The binder covered a surface of Megamonas acylphosphatase made of two loops and an adjoining helical face. One loop offered an arginine and a glycine-rich backbone, the other a phenylalanine and an isoleucine, and the helix a mix of aromatic and charged side chains.

Target sequence: MTDVKRYKAILTGRVQGVGLRFFTMENASKLGLTGWVKNMADGTVHLEVQGEDSVITEFVNIIKKGNFIINVETFDAEEIPVIEEEKAFIIRN

Starting antibody Fv: VH: QVQLQESGPGLVKPSQTLSLTCSFSGFSLSSSDFQAGWIRQPSGKGLEWLAHIFGDDKTYYNPSLKSRLTISKDTSKNQVSLKITSVTAADTAVYFCAHFDPEKASDGYWGQGTLVTVSS VL: DIQMTQSTSSLSASVGDRVTITCRASQSVGYNLNWYQQKPGKAVKLLIYYASHLHSGVPSRFSGSGSGTDYTLTISSLQQEDFATYFCQQAQSVPITFGQGTKLEIK

The two are predicted to dock like this:
């Protein structure tokens, strides 16, 4: 059974200037998820992600783990309504 | 274009401190997205990561060598340095410095390497 | 620590051959896997990042694949300049670790 959900999230930590937006886009795309990621003026990163709920859980765990350069200290997510027309995961500026 | 050049002593006696310097051109160490590290390769062997320093001044060390390693940066000289205390013949290697642009994951730069021989 | 294993230390091949080099992680590194080329007296060259993406200026005969724990680097038609040593490297966690290397030699 497919359970499509959408979440918005706010990430803090070593998240800007460290390749997180590229990391996020690549992982989301390879998992078939759609949405967007953006650096914010306050130093946080905002994202929205949509897809099958268990795949989103896997994606969130990957982003929280980060990599050698990326360090996500907090990941605050909230479910939001799905969008029917979204076809890609993109970096917003 | 970012360029990296290692500088080292060539020959070091056992028990002494090995000091290495990496000079950068085409990139400022005062940038908030800066990161750089040191890797070594003994003759005919694999690559061993030693240490890394980030723009937020956090440092990370290979745990197997941590007590002997110090990485630092000097933004006024645009240099990153590594010290290894109490050297032995096992520290004989080519030493590389490396930079990776985290906003362009496709941009990775290594220096040419500098040979350090530990011999009595 | 995540150990990276390249089970083949040396591989002989001829110009024009298809060559595959393998790398295994002791635990998952996802797509955080890089491939490097090293020739004596030359700077180490990044070939592949995030398991499958070509670094700028790398010829399209190079490709990478894999995720999780098992990765491959493929050279579709070997050229003279491709004789070198190839390393995988995990970029997931500290300490950063490399495979032991696979030396590609002229048959």
């Amino acid at each position: 059974m497919t359970d499509v959900k959408r979440y918005k999230a706010i990430l803090t930590g070593r998240v800007q200037g460290v390749g997180l937006r590229f990391f996020t886009m690549e992982n989301a795309s390879k998992l078939g998820l759609t949405g967007w990621v953006k650096n914010m003026a306050d130093g946080t990163v905002h994202l929205e992600v949509q897809g099958e709920d268990s795949v989103i859980t896997e994606f969130v765990n990957i982003i929280k783990k980060g990599n050698f350069i990326i360090n996500v200290e907090t990941f605050d997510a909230e479910e939001i309504p799905v969008i029917e027309e979204e076809k890609a995961f993109i970096i917003r500026n | 274009q970012v360029q990296l050049q290692e500088s080292g002593p060539g020959l070091v006696k056992p028990s002494q401190t090995l000091s290495l310097t990496c000079s950068f051109s085409g990139f400022s160490l005062s940038s908030s997205d800066f990161q750089a590290g040191w890797i070594r390769q003994p003759s005919g062997k694999g690559l061993e990561w030693l240490a890394h320093i980030f723009g937020d001044d956090k440092t990370y060390y290979n745990p197997s060598l941590k007590s002997r390693l110090t990485i630092s940066k000097d933004t006024s000289k645009n240099q990153v340095s590594l010290k290894i205390t109490s050297v032995t013949a096992a520290d004989t290697a080519v030493y590389f410095c490396a930079h990776f642009d985290p906003e362009k994951a496709s941009d990775g730069y290594w220096g040419q390497g500098t040979l350090v021989t530990v011999s009595s | 620590d995540i150990q990276m294993t390249q089970s083949t230390s040396s591989l002989s091949a001829s110009v024009g051959d298809r060559v595959t080099i393998t790398c295994r992680a002791s635990q998952s590194v996802g797509y955080n896997l890089n491939w490097y080329q090293q020739k004596p007296g030359k700077a180490v060259k990044l070939l592949i990042y995030y398991a499958s993406h070509l670094h700028s200026g790398v010829p399209s005969r190079f490709s990478g694949s894999g995720s999780g724990t098992d990765y491959t680097l493929t050279i579709s038609s070997l050229q003279q300049e491709d004789f070198a040593t190839y390393f995988c490297q995990q970029a997931q966690s500290v300490p950063i670790t490399f495979g032991q290397g696979t030396k590609l030699e002229i048959k």

Residues are numbered sequentially along each chain, not by an antibody scheme. All structures and binding changes here were computed, not measured.

In the starting model, target Phe68 lay between the two antibody chains, its backbone hydrogen-bonded to light-chain Ala91 and Gln92. The heavy chain covered the target loop from Arg14 to Gly19, and the light chain faced the helix.

Step 1 combined heavy-chain G55W with light-chain Y50F, and the predicted effect on binding was positive. In CDR-H2, the glycine had made no steady contact, whereas tryptophan rested against target Arg14, Gly17 and Val18. In CDR-L2, phenylalanine kept the tyrosine's contacts with target Phe22 and Phe23 and added Glu26. A broad ring plausibly suited the exposed loop, but the pair shared the credit, and both entered the incumbent, the best design so far.

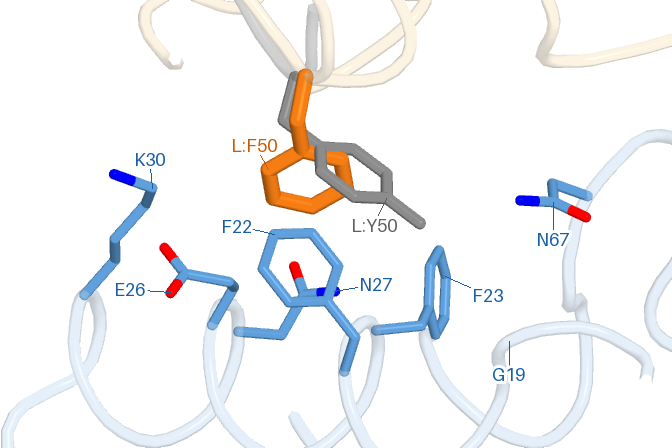
Light-chain Y50F near target Phe22, Phe23 and Glu26, with the old side chain gray, the new one orange and target residues blue. Only one of the repeated predictions is pictured each time, with dashes for its possible hydrogen bonds; only those that persist from model to model count as bonds in the text.

Step 2 assessed heavy-chain E103D with light-chain Y49K; the variant was predicted to bind far less strongly than the incumbent. The shorter acid in CDR-H3 still hydrogen-bonded to the target backbone but lost the salt bridge to target Arg21. Lysine gave up the framework tyrosine's packing against target Phe22. Either loss could have mattered, and neither mutation was kept.

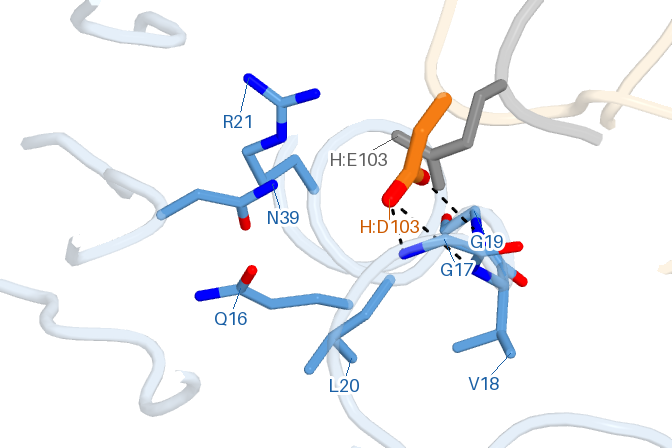
Heavy-chain E103D beside target Gly17, Val18, Gly19 and Arg21.

Step 3 tested heavy-chain D56R, and modelled binding was stronger than the incumbent's. The aspartate's salt bridge to target Arg14 disappeared, and arginine found no lasting partner. Elsewhere, heavy-chain Tyr60 gained a hydrogen bond to target Arg14, and heavy-chain Phe100 met target Phe68, so the benefit may have been indirect. The mutation was carried forward.

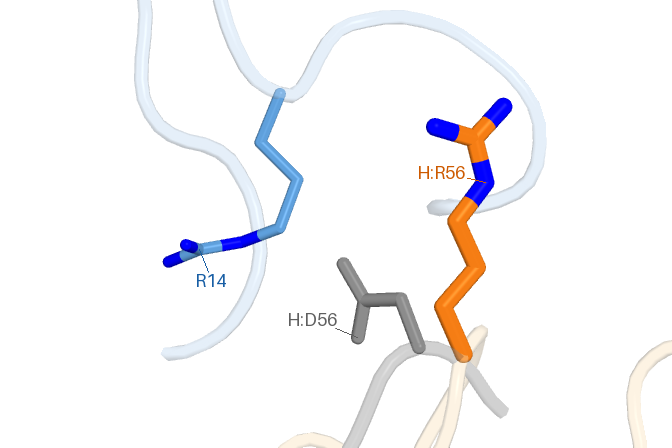
Heavy-chain D56R and target Arg14.

Step 4 introduced heavy-chain D107Y, and predicted affinity improved. Neither residue at this CDR-H3 position held a contact with the target. The only addition, heavy-chain Asp33 against target Gly17, did little to explain the result. The tyrosine joined the incumbent.

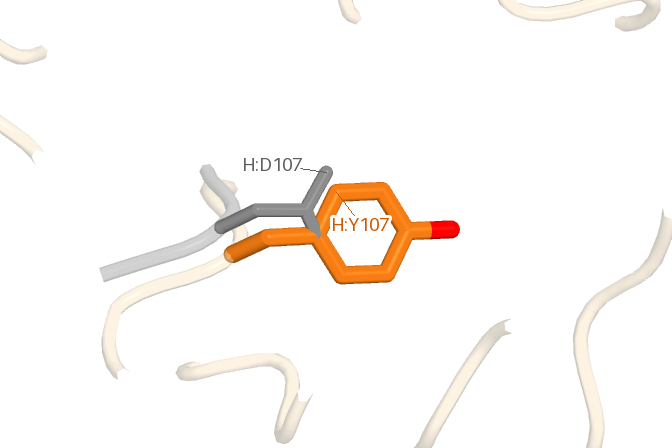
Heavy-chain D107Y, with no target residue close enough to draw.

In step 5, the computed outcome of light-chain F50Y was no real change in binding. Both rings lay against target Phe23, although only phenylalanine also reached Glu26. The hydroxyl seemed to matter little, which hinted that the tryptophan had contributed more in step 1. Phenylalanine stayed.

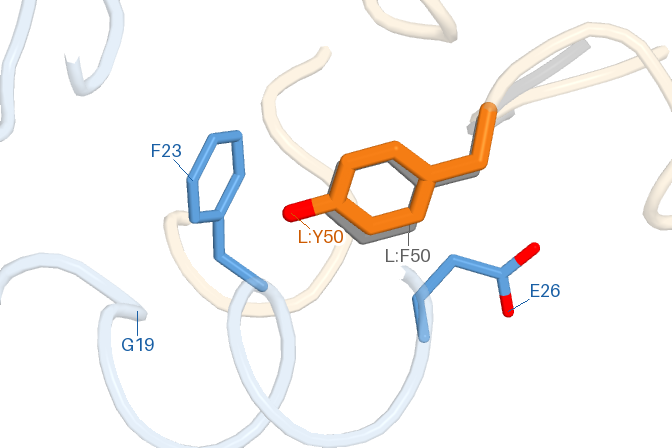
Light-chain F50Y near target Gly19, Phe23 and Glu26.

Step 6 was light-chain Q92R; relative to the incumbent, predicted binding deteriorated. Arginine preserved this CDR-L3 position's packing against target Lys65 and its backbone bond to Phe68, but lost glutamine's hydrogen bond to the target Gly66 backbone. The bond from light-chain Asn32 to target Asn67 also went. A neutral amide probably fitted better than a positive charge beside a lysine, and glutamine was retained.

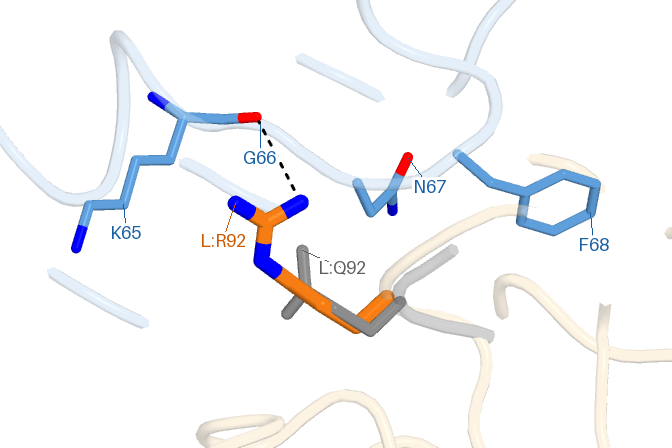
Light-chain Q92R beside target Lys65, Gly66, Asn67 and Phe68.

In step 7, the predicted effect of heavy-chain F100I was neutral. Phenylalanine in CDR-H3 had touched target Phe68 and Ile69, while isoleucine reached only Phe68. The smaller hydrophobic residue appeared adequate but did not displace the incumbent.

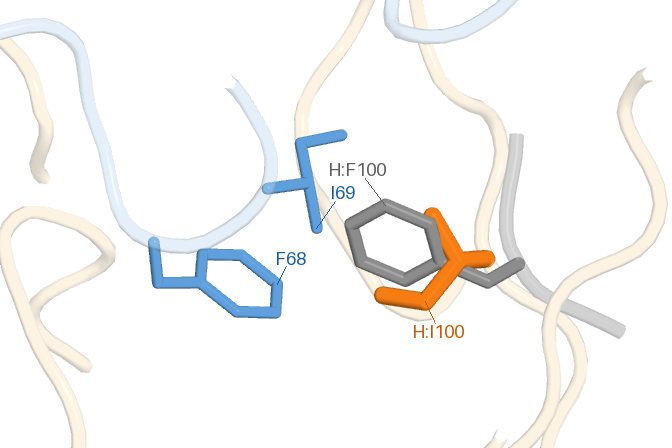
Heavy-chain F100I with target Phe68 and Ile69.

Step 8 assessed heavy-chain D33S, which was expected to bind about as strongly as the incumbent. The CDR-H1 aspartate had rested on target Gly17, and serine only grazed it, suggesting that this contact was worth little. Aspartate stayed.

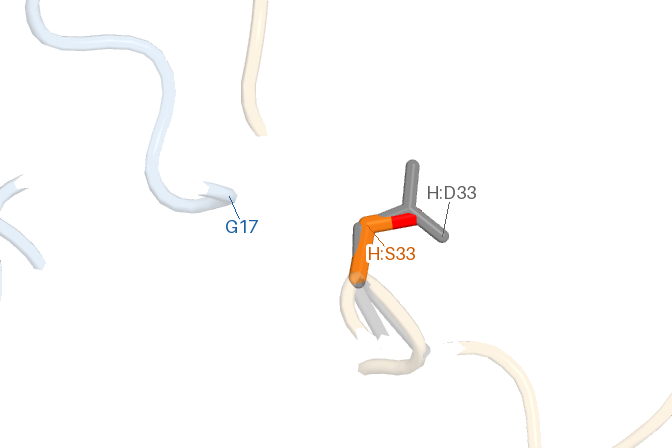
Heavy-chain D33S near target Gly17.

Step 9 tested heavy-chain D33T, and modelled binding was on par with the incumbent's. Threonine likewise made only marginal contact with target Gly17 and was not adopted. Together, the two variants implied that the position did not need a negative charge.

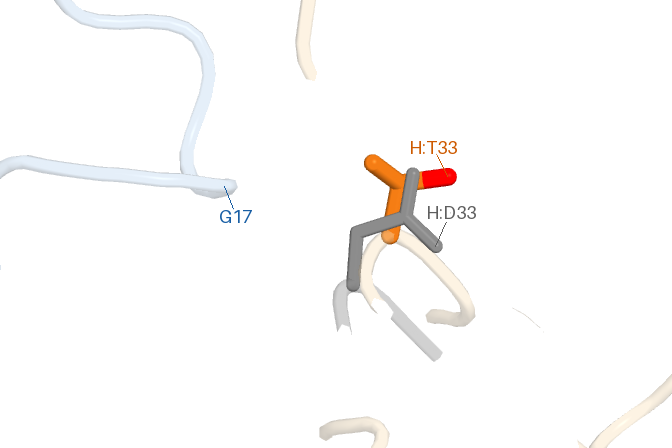
Heavy-chain D33T near target Gly17.

Step 10 paired light-chain H53Y with light-chain A91Q, and predicted affinity worsened. Tyrosine kept histidine's hydrogen bond to target Glu26 and added packing against Lys30. Glutamine kept alanine's contacts with target Phe68 and bonded to target Asn67, which lost its bond to light-chain Asn32. The larger residue may have disturbed that polar arrangement, though neither mutation was isolated. Despite its new contacts, the pair was dropped.

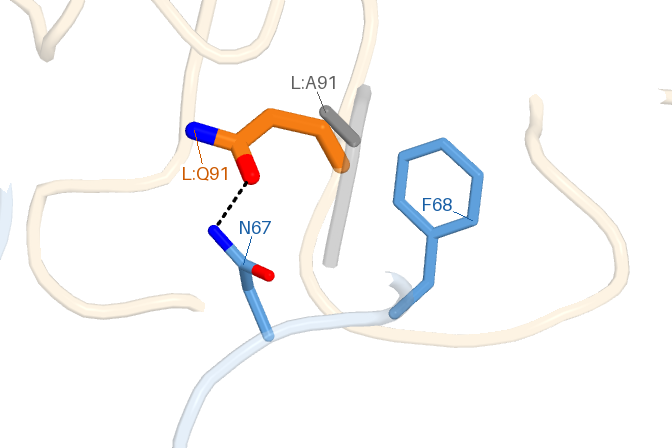
Light-chain A91Q beside target Asn67 and Phe68.

In step 11, the computed outcome of heavy-chain F100W was a loss of binding. Tryptophan touched target Phe68 and Ile69 as phenylalanine had, but heavy-chain Asp33 and Phe54 left target Gly17 and Arg14, respectively, and light-chain Asn32 lost its bond. The bulkier ring may have shifted the surrounding interface, and it was rejected.

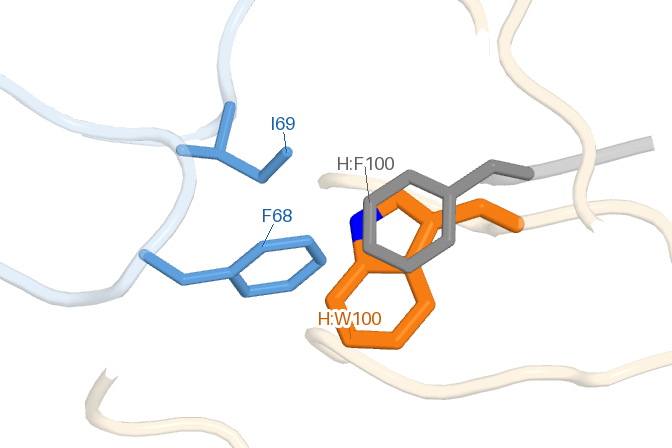
Heavy-chain F100W with target Phe68 and Ile69.

Step 12 brought light-chain V94N and I96M together, and predicted binding deteriorated. Both CDR-L3 positions still contacted target Phe68, which gained heavy-chain Trp49 as a neighbor but lost packing from heavy-chain Phe100 and light-chain Ala91. Added polarity or a longer, flexible side chain could have spoiled the fit around the ring. Neither was kept.

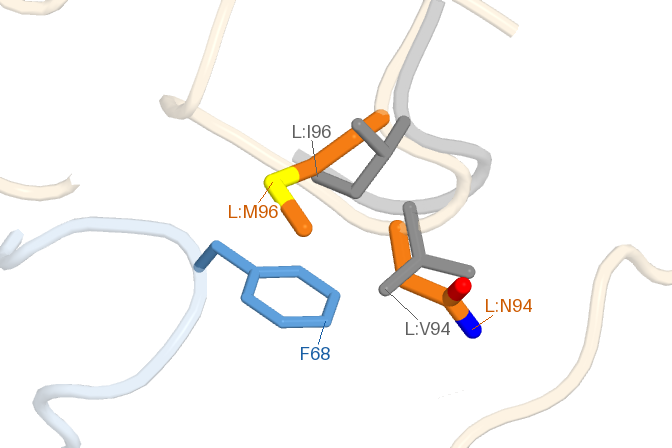
Light-chain V94N and I96M around target Phe68.

Step 13 combined heavy-chain F100M with light-chain S93Y, and the predicted effect was negative. Methionine maintained contact with target Phe68 and Ile69. Where serine had merely brushed target Phe68, tyrosine packed against and hydrogen-bonded to target Lys65. Light-chain Asn32 again lost its bond, but that had also happened in the neutral step 7, so the contacts gave no clear cause. The incumbent stood.

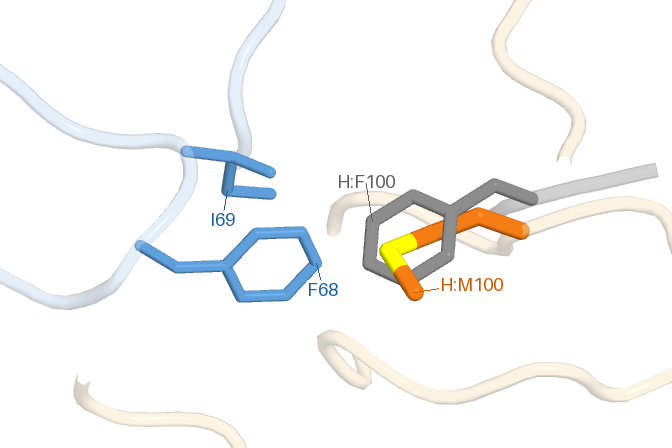
Heavy-chain F100M with target Phe68 and Ile69.

Step 14 assessed light-chain N32T; the variant was predicted to bind less strongly than the incumbent. The CDR-L1 asparagine's hydrogen bond to target Asn67 gave way to a glancing contact with target Phe23. Threonine probably lacked the reach to replace the amide, and asparagine remained.

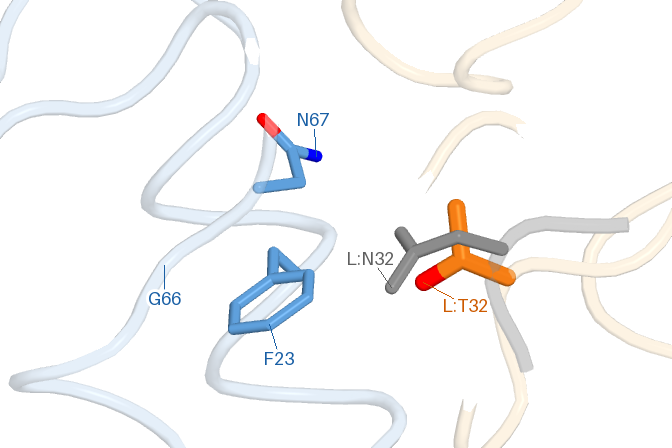
Light-chain N32T near target Phe23, Gly66 and Asn67.

Step 15 tested heavy-chain R56D with light-chain I96P, and modelled binding was stronger than the incumbent's. Aspartate restored the salt bridge to target Arg14, while proline, like isoleucine, lay against target Phe68. Heavy-chain Gln35 gained a hydrogen bond to the target Gly17 backbone, although heavy-chain Tyr60 lost its contacts. Proline may have stiffened CDR-L3 usefully, but it was not tested alone, and step 3 argued against simply crediting the salt bridge. Both mutations were carried forward.

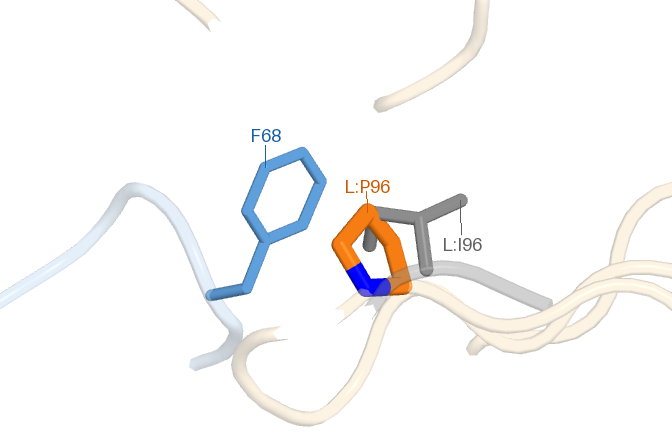
Light-chain I96P beside target Phe68.

Step 16 paired heavy-chain Q35W with light-chain A91Q, and predicted affinity worsened greatly. Tryptophan traded the hydrogen bond to target Gly17 for packing against Gly17, Val18 and Ile69. Heavy-chain Asp33, His52 and Trp55 each lost a contact, which suggested crowding. Light-chain Gln91 kept alanine's contacts with target Phe68, but it had also appeared in the weaker variant of step 10, so the blame could not be divided. Both were discarded.

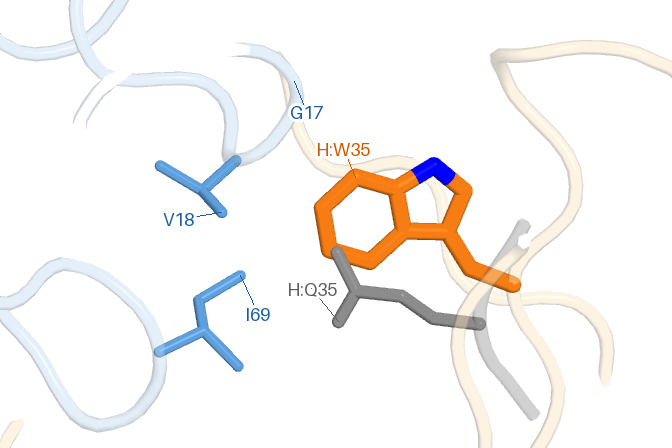
Heavy-chain Q35W near target Gly17, Val18 and Ile69.

The best design overall came from step 15 and was predicted to bind far better than the start, with a confidently modelled interface. It carried heavy-chain G55W and D107Y and light-chain Y50F and I96P, with heavy-chain Asp56 restored.

Final sequence: VH: QVQLQESGPGLVKPSQTLSLTCSFSGFSLSSSDFQAGWIRQPSGKGLEWLAHIFWDDKTYYNPSLKSRLTISKDTSKNQVSLKITSVTAADTAVYFCAHFDPEKASYGYWGQGTLVTVSS VL: DIQMTQSTSSLSASVGDRVTITCRASQSVGYNLNWYQQKPGKAVKLLIYFASHLHSGVPSRFSGSGSGTDYTLTISSLQQEDFATYFCQQAQSVPPTFGQGTKLEIK

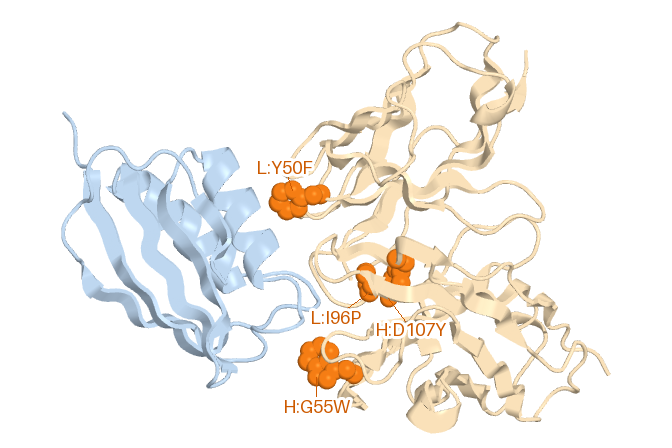
The final complex, with the target pale blue, the binder pale orange and side chains that differ from the start as orange spheres.

The predictions favored a close hydrophobic fit around target Phe68 and Ile69, supplied by heavy-chain His52, Phe54 and Phe100 and light-chain Ala91, Val94 and Pro96. Heavy-chain position 100 tolerated isoleucine but fared worse with tryptophan. Alongside that packing, single mutations supported keeping the neutral amides of light-chain Gln92 and Asn32, although the latter's hydrogen bond was not among the final model's contacts.

Over the target's glycine-rich loop, the favored design placed the broad ring of heavy-chain Trp55 and the amide of heavy-chain Gln35. Against the helix it placed heavy-chain Glu103 and the rings of light-chain Tyr31, Phe50 and His53. Heavy-chain position 33 accepted several small polar residues, the best charge at heavy-chain 56 remained unsettled, and heavy-chain Tyr107 was preferred without any steady target contact.

The predictions disfavored arginine at light-chain 92, threonine at light-chain 32, and the light-chain V94N and I96M pair. They fell furthest when heavy-chain 35 and light-chain 91 were enlarged together, and when heavy-chain Glu103 was shortened while light-chain Tyr49 became lysine. Extra contacts from a larger side chain were no assurance of better predicted binding when neighboring residues lost theirs.